# Fitting a helical minibinder to the toxin RelE

A proline flanked by a lysine and an isoleucine was the landmark of this site on the bacterial addiction module toxin RelE. Around it lay several aromatic rings and more lysines, all facing a helical minibinder of 91 residues. Every structure and outcome described here was computed, and none came from a binding experiment.

Target sequence: MYYFIIMRFTVEKLPQAEAEIKSLEESQQKLLSDEYTKIETQGIEFVRVKPIQKEIFEIKPNELRSLFKYKAGKIIVVGVVFVKKTQKTPKEIIKLAKKRLKEV

Starting binder: SAAVAFYPVLAAALAVARGPEVDEDDKKTAEKVMKENMREYPKELRARIEFLLKNEDKLTPLQRRAARIMMRVLKEVEAEAASGGGPPENQ

Co-folded model of the target and the binder:
Amino acid sequence: MYYFIIMRFTVEKLPQAEAEIKSLEESQQKLLSDEYTKIETQGIEFVRVKPIQKEIFEIKPNELRSLFKYKAGKIIVVGVVFVKKTQKTPKEIIKLAKKRLKEV
Amino acid sequence: SAAVAFYPVLAAALAVARGPEVDEDDKKTAEKVMKENMREYPKELRARIEFLLKNEDKLTPLQRRAARIMMRVLKEVEAEAASGGGPPENQ
Repeated sequence: MYYFIIMRFTVEKLPQAEAEIKSLEESQQKLLSDEYTKIETQGIEFVRVKPIQKEIFEIKPNELRSLFKYKAGKIIVVGVVFVKKTQKTPKEIIKLAKKRLKEV
Repeated sequence: SAAVAFYPVLAAALAVARGPEVDEDDKKTAEKVMKENMREYPKELRARIEFLLKNEDKLTPLQRRAARIMMRVLKEVEAEAASGGGPPENQ
């Protein structure tokens, strides 16, 4: 079996996103780490990804959300990590992701 | 670049291809993301999508559905370009 699309990406995190991850409960950190490992070892098609806008995408295990941007070299850059409290991602969090990821 | 634009298009198409857990607003957002990139790099993205479709036997079922979705949306973009050009502002 040959895959023409290799959807494995290196997961990078901005310092601010790393700090948000460290503020989570340990079980939440583990769940998120496992999701990122799936992206790196299996492929991003094996995680739930939601487009938010042209350059901003969302990964969601359980109530955890990571907002990220695709970057050249098969990299995704996580700019914001938060716990979802509503059905829709708040506009303020989307604006924060855009600001943080602007130069990526 | 056209190479970087393909990843967002494929990711959006995969999100739609996953089926019933995608609500209508999220589907609209995914299609908008696909169209925005397709308008920017139409020839390059068409070539990549056509290559996938010619090799469907080497794709997973999810990837096959995503490729078909991408081609459908690309044809919509091309039809819009042929009828008016530029972004629609009077619709």

At the start, binder helix 1 ran past the target's P51, F57 and Y70, while helix 2 followed target residues K50 to K54. Helices 3 and 4 and the loop between them met the target's N-terminal stretch around F4 and I5. Each variant was made from the running best, initially the starting binder, and compared with it.

## 1. A to M at position 15

Changing A to M at position 15, in helix 1, was predicted to be neutral, and the starting binder remained the running best. Methionine rested on the target's P51, as alanine had, and its extra length found no new steady partner. Elsewhere, binder N37 gained a contact, while A11 and T29 each lost one.

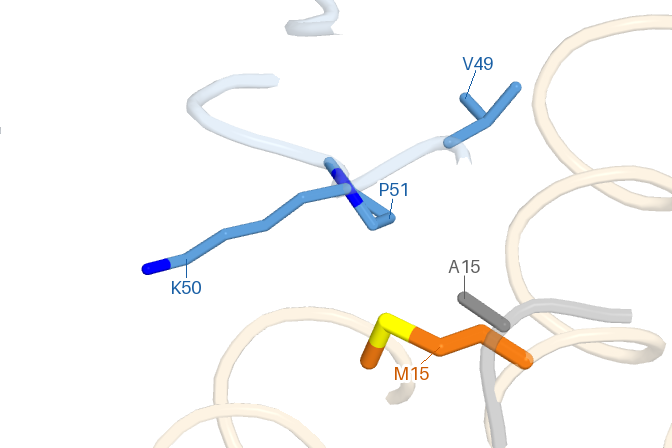
A to M at position 15, with the old side chain in gray, the new one in orange and target residues V49, K50 and P51 in blue. Dashes in these pictures mark polar contacts in a single prediction; the discussion ignores those that don't recur across predictions.

## 2. V to Y at position 33

Predicted affinity fell with V to Y at position 33, in helix 2. Valine had lain against the target's Q53 and K54. Tyrosine kept both, reached P51 and F57, and hydrogen-bonded to the K54 backbone. However, binder A11, T29 and E36 each lost a contact, so the large ring may have won its partners at the expense of the surrounding fit.

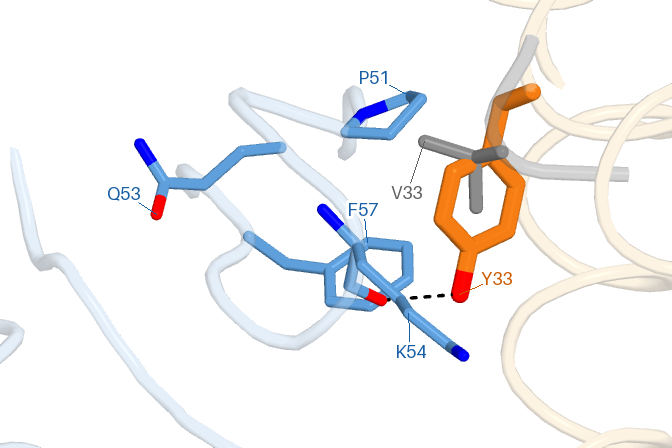
V to Y at position 33, beside target residues P51, Q53, K54 and F57.

## 3. A to F at position 15

The variant with A to F at position 15 scored far above the starting binder and became the running best. Alanine had touched only the target's P51, whereas phenylalanine covered both P51 and K50. A flat aromatic face suits a proline ring and the hydrocarbon stem of a lysine, which may explain why it achieved what flexible methionine had not.

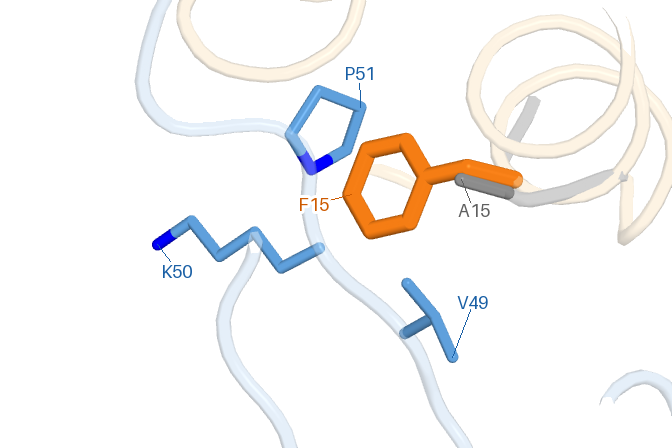
A to F at position 15, with target residues V49, K50 and P51.

## 4. F to L at position 15

Mutating F to L at position 15 was predicted to be very harmful, so F15 stayed. Leucine gave up the packing against the target's K50 and P51 and only grazed V49 and P51. Binder R18 also lost its hydrogen bond to the backbone of target E45. Taken with the methionine result, this suggested that the position rewarded a ring's shape and reach more than hydrophobicity alone.

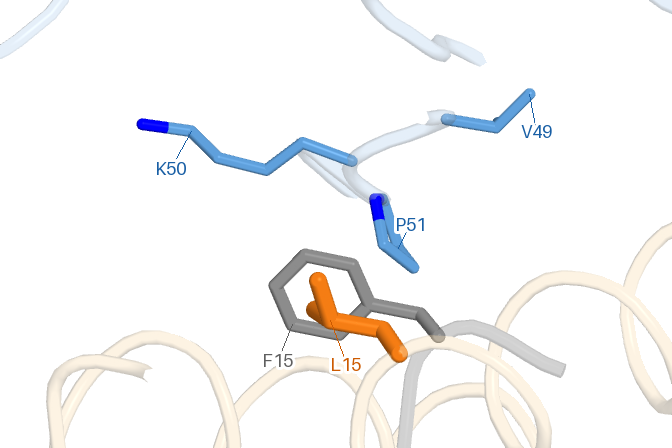
F to L at position 15, near target residues V49, K50 and P51.

## 5. F to E at position 51

Predicted affinity held steady after F to E at position 51, in binder helix 3, and the mutation was not kept. Glutamate leaned on the target's F4, as phenylalanine had. Its short hydrocarbon stem apparently sufficed, which implied that pairing two aromatic rings here contributed little.

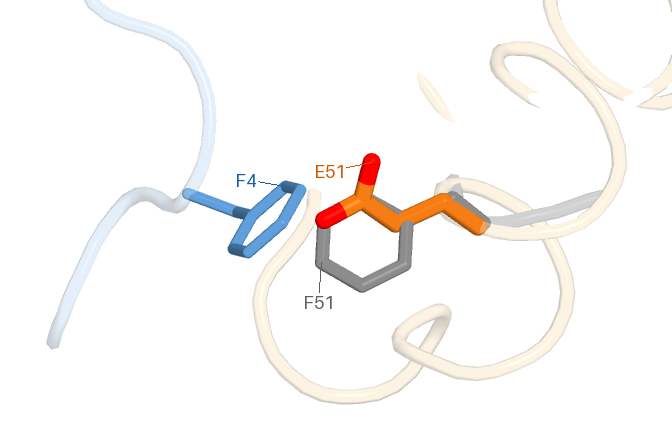
F to E at binder position 51, next to the target's F4.

## 6. T to Q at position 29

The mutation T to Q at position 29, in helix 2, was predicted to be harmless, but did not displace the running best. Threonine's packing against the target's I52 gave way to a hydrogen bond with that residue's backbone. The exchange may have been even because polar groups must give up water to bond with each other.

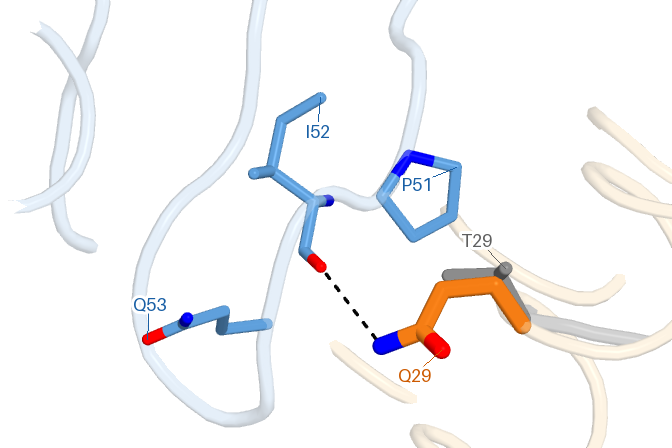
T to Q at position 29, with target residues P51, I52 and Q53.

## 7. E to D at position 36

With E to D at position 36, also in helix 2, the variant scored about level with the running best and was set aside. The shorter acid still lay against the target's K54, and binder N37 gained a hydrogen bond to that lysine's backbone. Either length seemed adequate beside the positive charge.

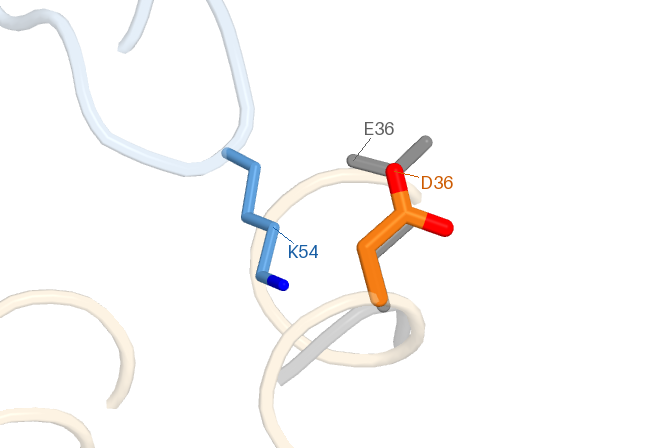
E to D at position 36, beside the target's K54.

## 8. L to V at position 59

Changing L to V at position 59, in the loop after helix 3, was predicted to be neutral, and leucine was retained. Leucine had rested on the target's I5, while the shorter valine only brushed Y2, Y3, F4 and I5. That the contact could loosen so cheaply suggested it bore little of the load.

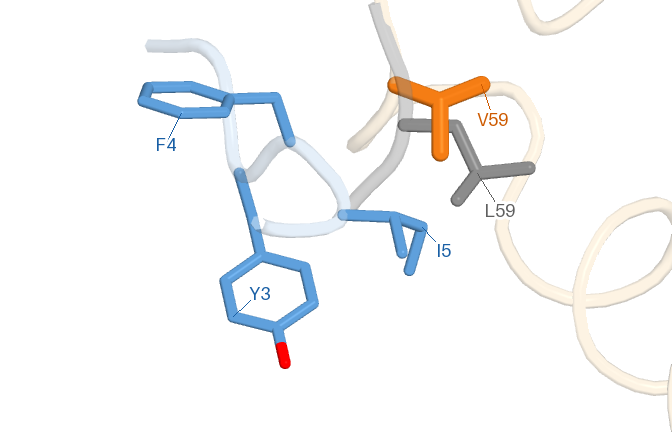
L to V at position 59, with target residues Y3, F4 and I5.

## 9. A to Q at position 12

Predicted affinity fell sharply with A to Q at position 12, in helix 1. Alanine had scarcely reached the target's P51, whereas glutamine pressed against P51 and F57. Although some contacts formed elsewhere, binder A11 lost both F57 and Y70, and binder A30 lost P51. A long polar side chain probably crowded this hydrophobic patch and disturbed the seating of the helix.

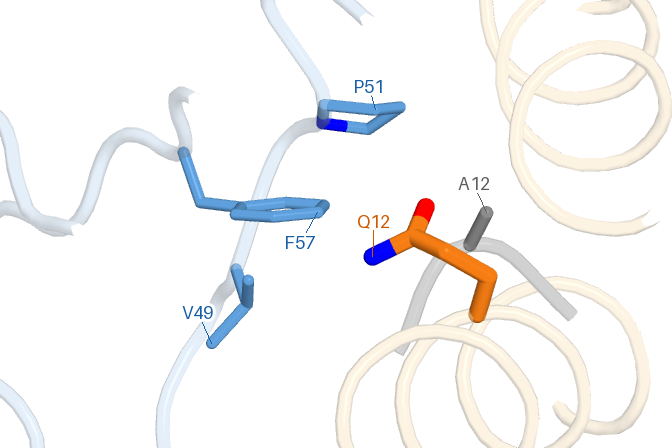
A to Q at position 12, among target residues V49, P51 and F57.

## 10. V to G at position 33

The mutation V to G at position 33 was predicted to be deleterious. In the running best, valine touched the target's P51, Q53 and K54, but glycine kept only a faint contact with K54. Glycine also tends to destabilize helices. Since tyrosine had fared poorly too, the position appeared to favor a side chain of moderate size.

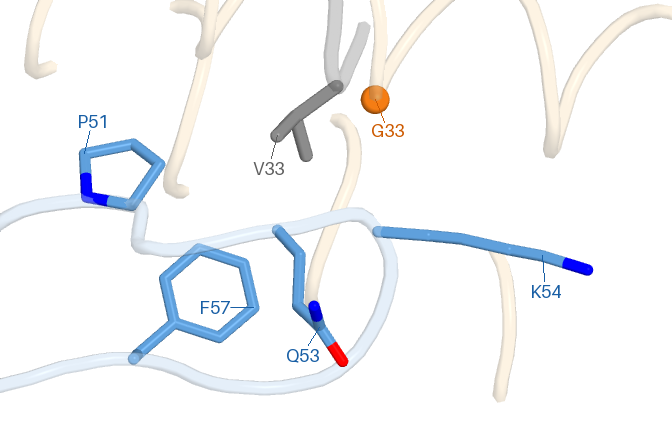
V to G at position 33, with target residues P51, Q53, K54 and F57.

## 11. F to L at position 51

The variant carrying F to L at position 51 scored on a par with the running best, which stood unchanged. Leucine took over the contact with the target's F4. An aromatic, an acidic and an aliphatic residue had now served about equally, marking this binder position as tolerant.

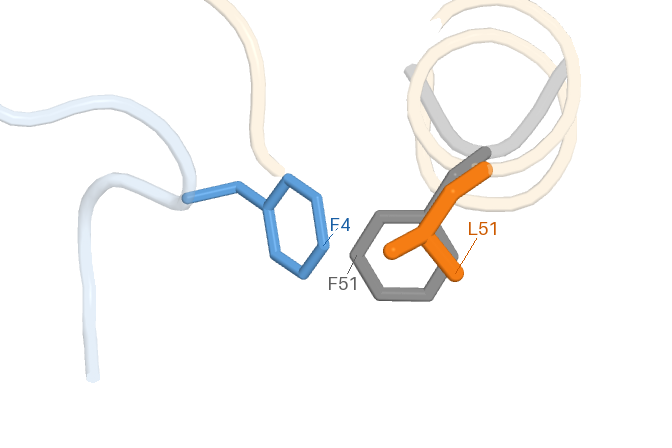
F to L at binder position 51, beside the target's F4.

## 12. Y to L at position 7

Mutating Y to L at position 7, in helix 1, was predicted to be harmful. Tyrosine had spanned the target's F9, Y70 and K74, and leucine held the two rings but missed the lysine. Farther away, binder F51, L52 and K58 lost contacts with target F4 or I5, although Q63 gained one. Tyrosine's length and broad face probably filled this aromatic corner better.

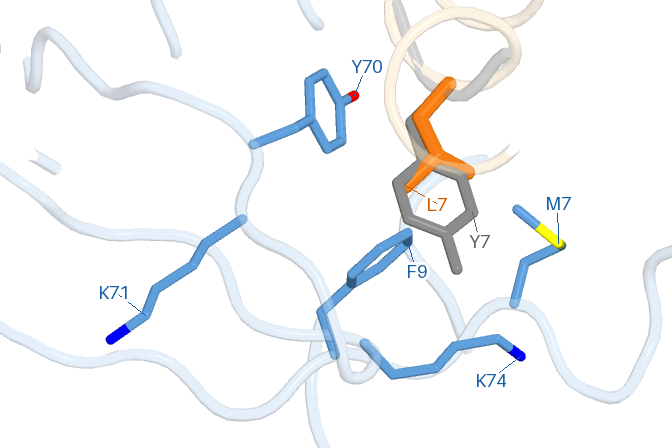
Y to L at position 7, with target residues M7, F9, Y70, K71 and K74.

## 13. T to S at position 60

Predicted affinity hardly moved with T to S at position 60, and threonine stayed. Neither side chain made a lasting contact with the target from this loop, so removing a methyl group presumably left the interface undisturbed.

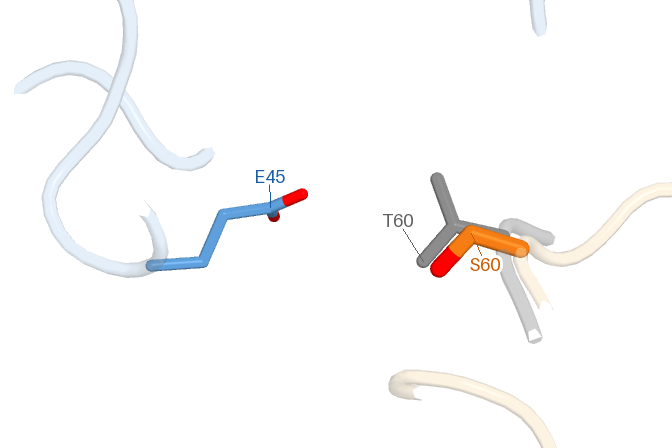
T to S at position 60, shown with the target's E45.

## 14. T to W at position 29

With T to W at position 29, the variant scored far below the running best. Tryptophan kept threonine's packing against the target's I52 and added a hydrogen bond to its backbone, while binder L14 gained a contact with target E45. These contacts did not explain the loss. Bulk was one possible cause, given that the slimmer glutamine had been tolerated.

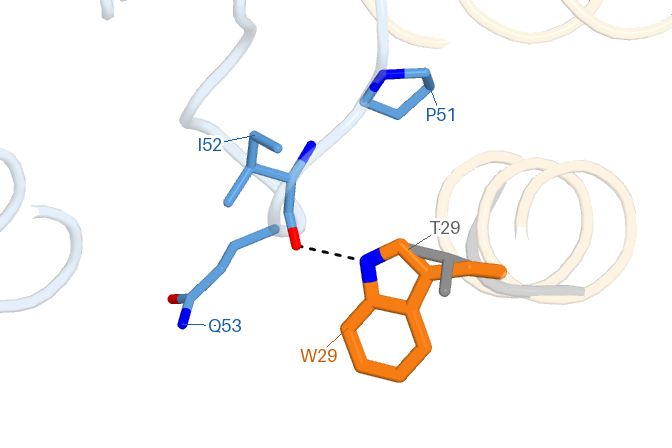
T to W at position 29, near target residues P51, I52 and Q53.

## 15. P to R at position 8

Predicted affinity rose greatly with P to R at position 8, in helix 1, and this variant, still carrying F15, became the running best. Proline had sat against the target's F57 and Y70, whereas arginine lay along F57 and E55. Binder V4 gained contacts with target Y70 and K71, and binder N37 hydrogen-bonded to the backbone of target K54.

Arginine can lay its long stem across a ring while bringing positive charge toward an acid, although no salt bridge with E55 was modelled. Removing proline may also have let the helix settle more favorably. This variant could not separate the two explanations.

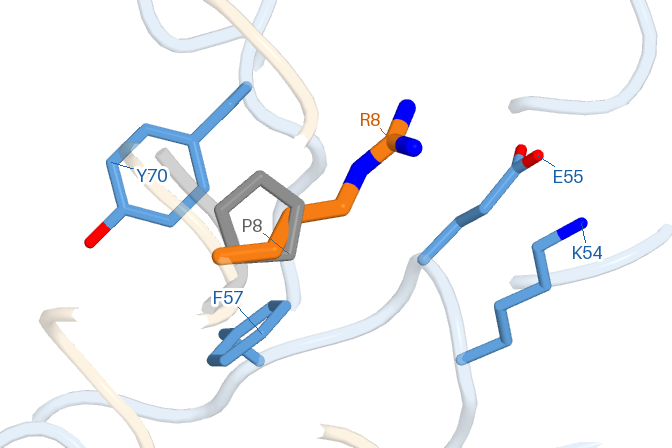
P to R at position 8, with target residues K54, E55, F57 and Y70.

## 16. A to E at position 30

The mutation A to E at position 30, in helix 2, was predicted to be severely deleterious. Alanine had lightly touched the target's P51. With glutamate, the binder could not be placed reliably on the target, so there were no new contacts to interpret. One plausible reading was that a larger, charged group did not fit so near the proline.

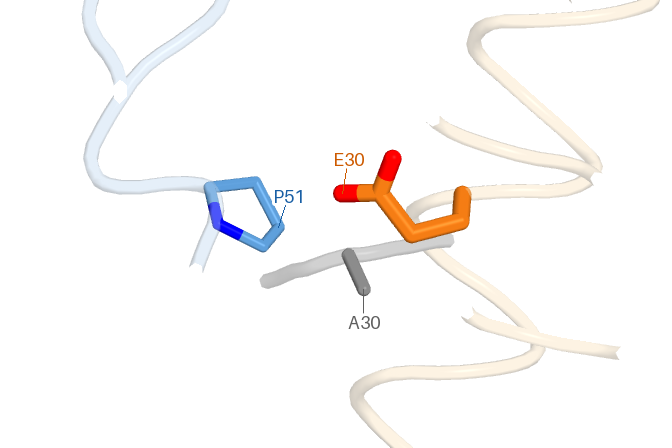
A to E at position 30, shown with the target's P51.

## 17. K to F at position 58

Changing K to F at position 58, at the end of helix 3, left predicted affinity much the same, and the mutation was dropped. Lysine had skimmed the target's Y2 and Y3, and phenylalanine did likewise while also brushing F4. Merely placing a ring near other rings, without close packing, seemed to add nothing.

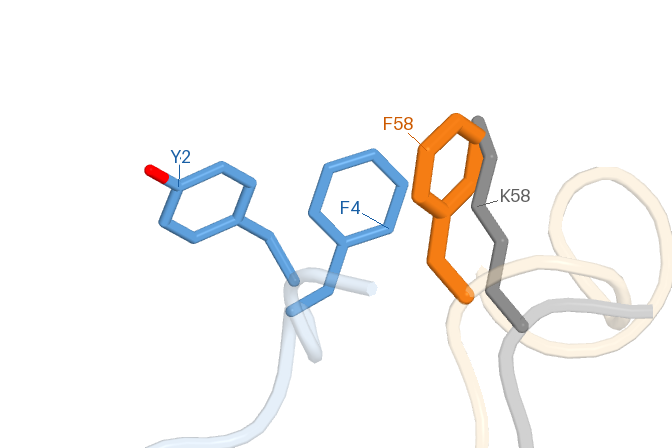
K to F at position 58, with target residues Y2 and F4.

## 18. L to Y at position 59

The variant with L to Y at position 59 scored about the same as the running best and was not carried forward. Leucine by now rested on the target's F4, and tyrosine touched both F4 and I5. Neither shrinking nor enlarging this residue had mattered, consistent with a peripheral role for the loop.

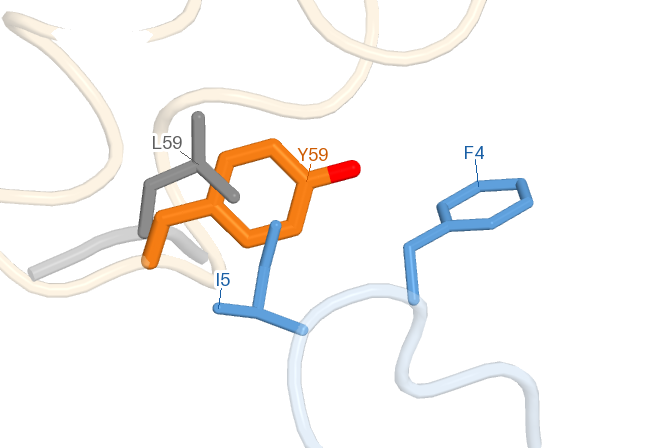
L to Y at position 59, beside target residues F4 and I5.

## 19. L to V at position 14

Mutating L to V at position 14, in helix 1, was predicted to be harmless, and the running best was unchanged. Leucine had made only glancing contact with the target's E45, and valine had no consistent partner. There was apparently little here to lose.

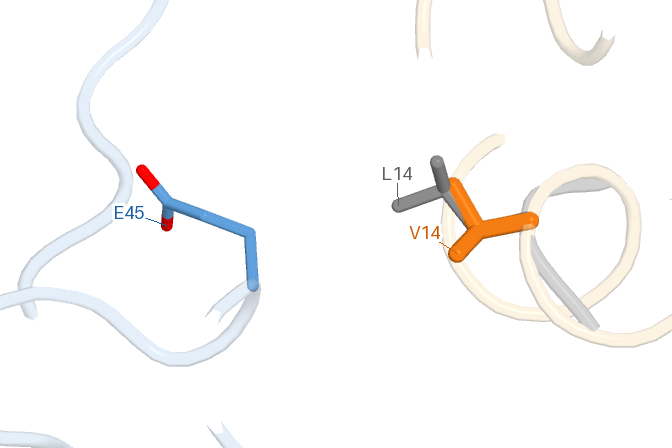
L to V at position 14, shown with the target's E45.

## The best design and what the target favored

The best design was variant 15, which combined A to F at position 15 with P to R at position 8. It scored far above the starting binder, and its interface was predicted with confidence.

Final binder: SAAVAFYRVLAAALFVARGPEVDEDDKKTAEKVMKENMREYPKELRARIEFLLKNEDKLTPLQRRAARIMMRVLKEVEAEAASGGGPPENQ

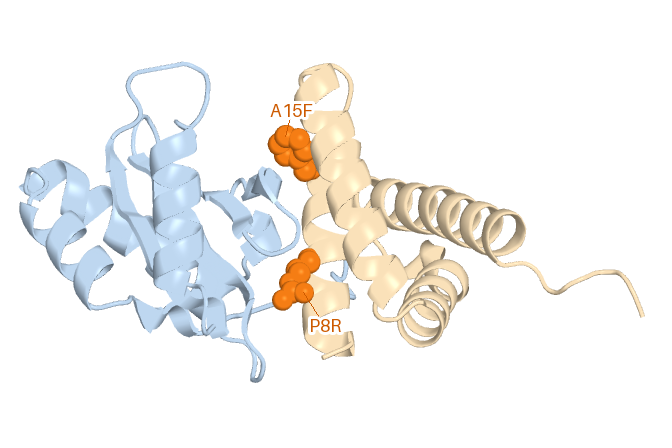
The final complex, with the target in pale blue, the binder in pale orange and the mutated side chains R8 and F15 as orange spheres.

The predictions favored an interface carried by helices 1 and 2. On helix 1, they preferred an aromatic ring at position 15 over the target's K50 and P51, arginine at position 8 along its E55 and F57, and tyrosine at position 7 against its F9, Y70 and K74. On helix 2, they preferred a compact hydrophobic residue, valine, at position 33. Binder D26 and E40 formed modelled salt bridges with target K50 and K54, respectively, though no variant tested their worth.

Binder positions 14, 36, 51, 58, 59 and 60 accepted the substitutions tried without predicted gain. The predictions disfavored leucine in place of the rings at 7 and 15, glycine or tyrosine at 33, and tryptophan at 29. Beside the target's P51, they strongly favored keeping alanine at positions 12 and 30 and avoiding longer polar or charged side chains there.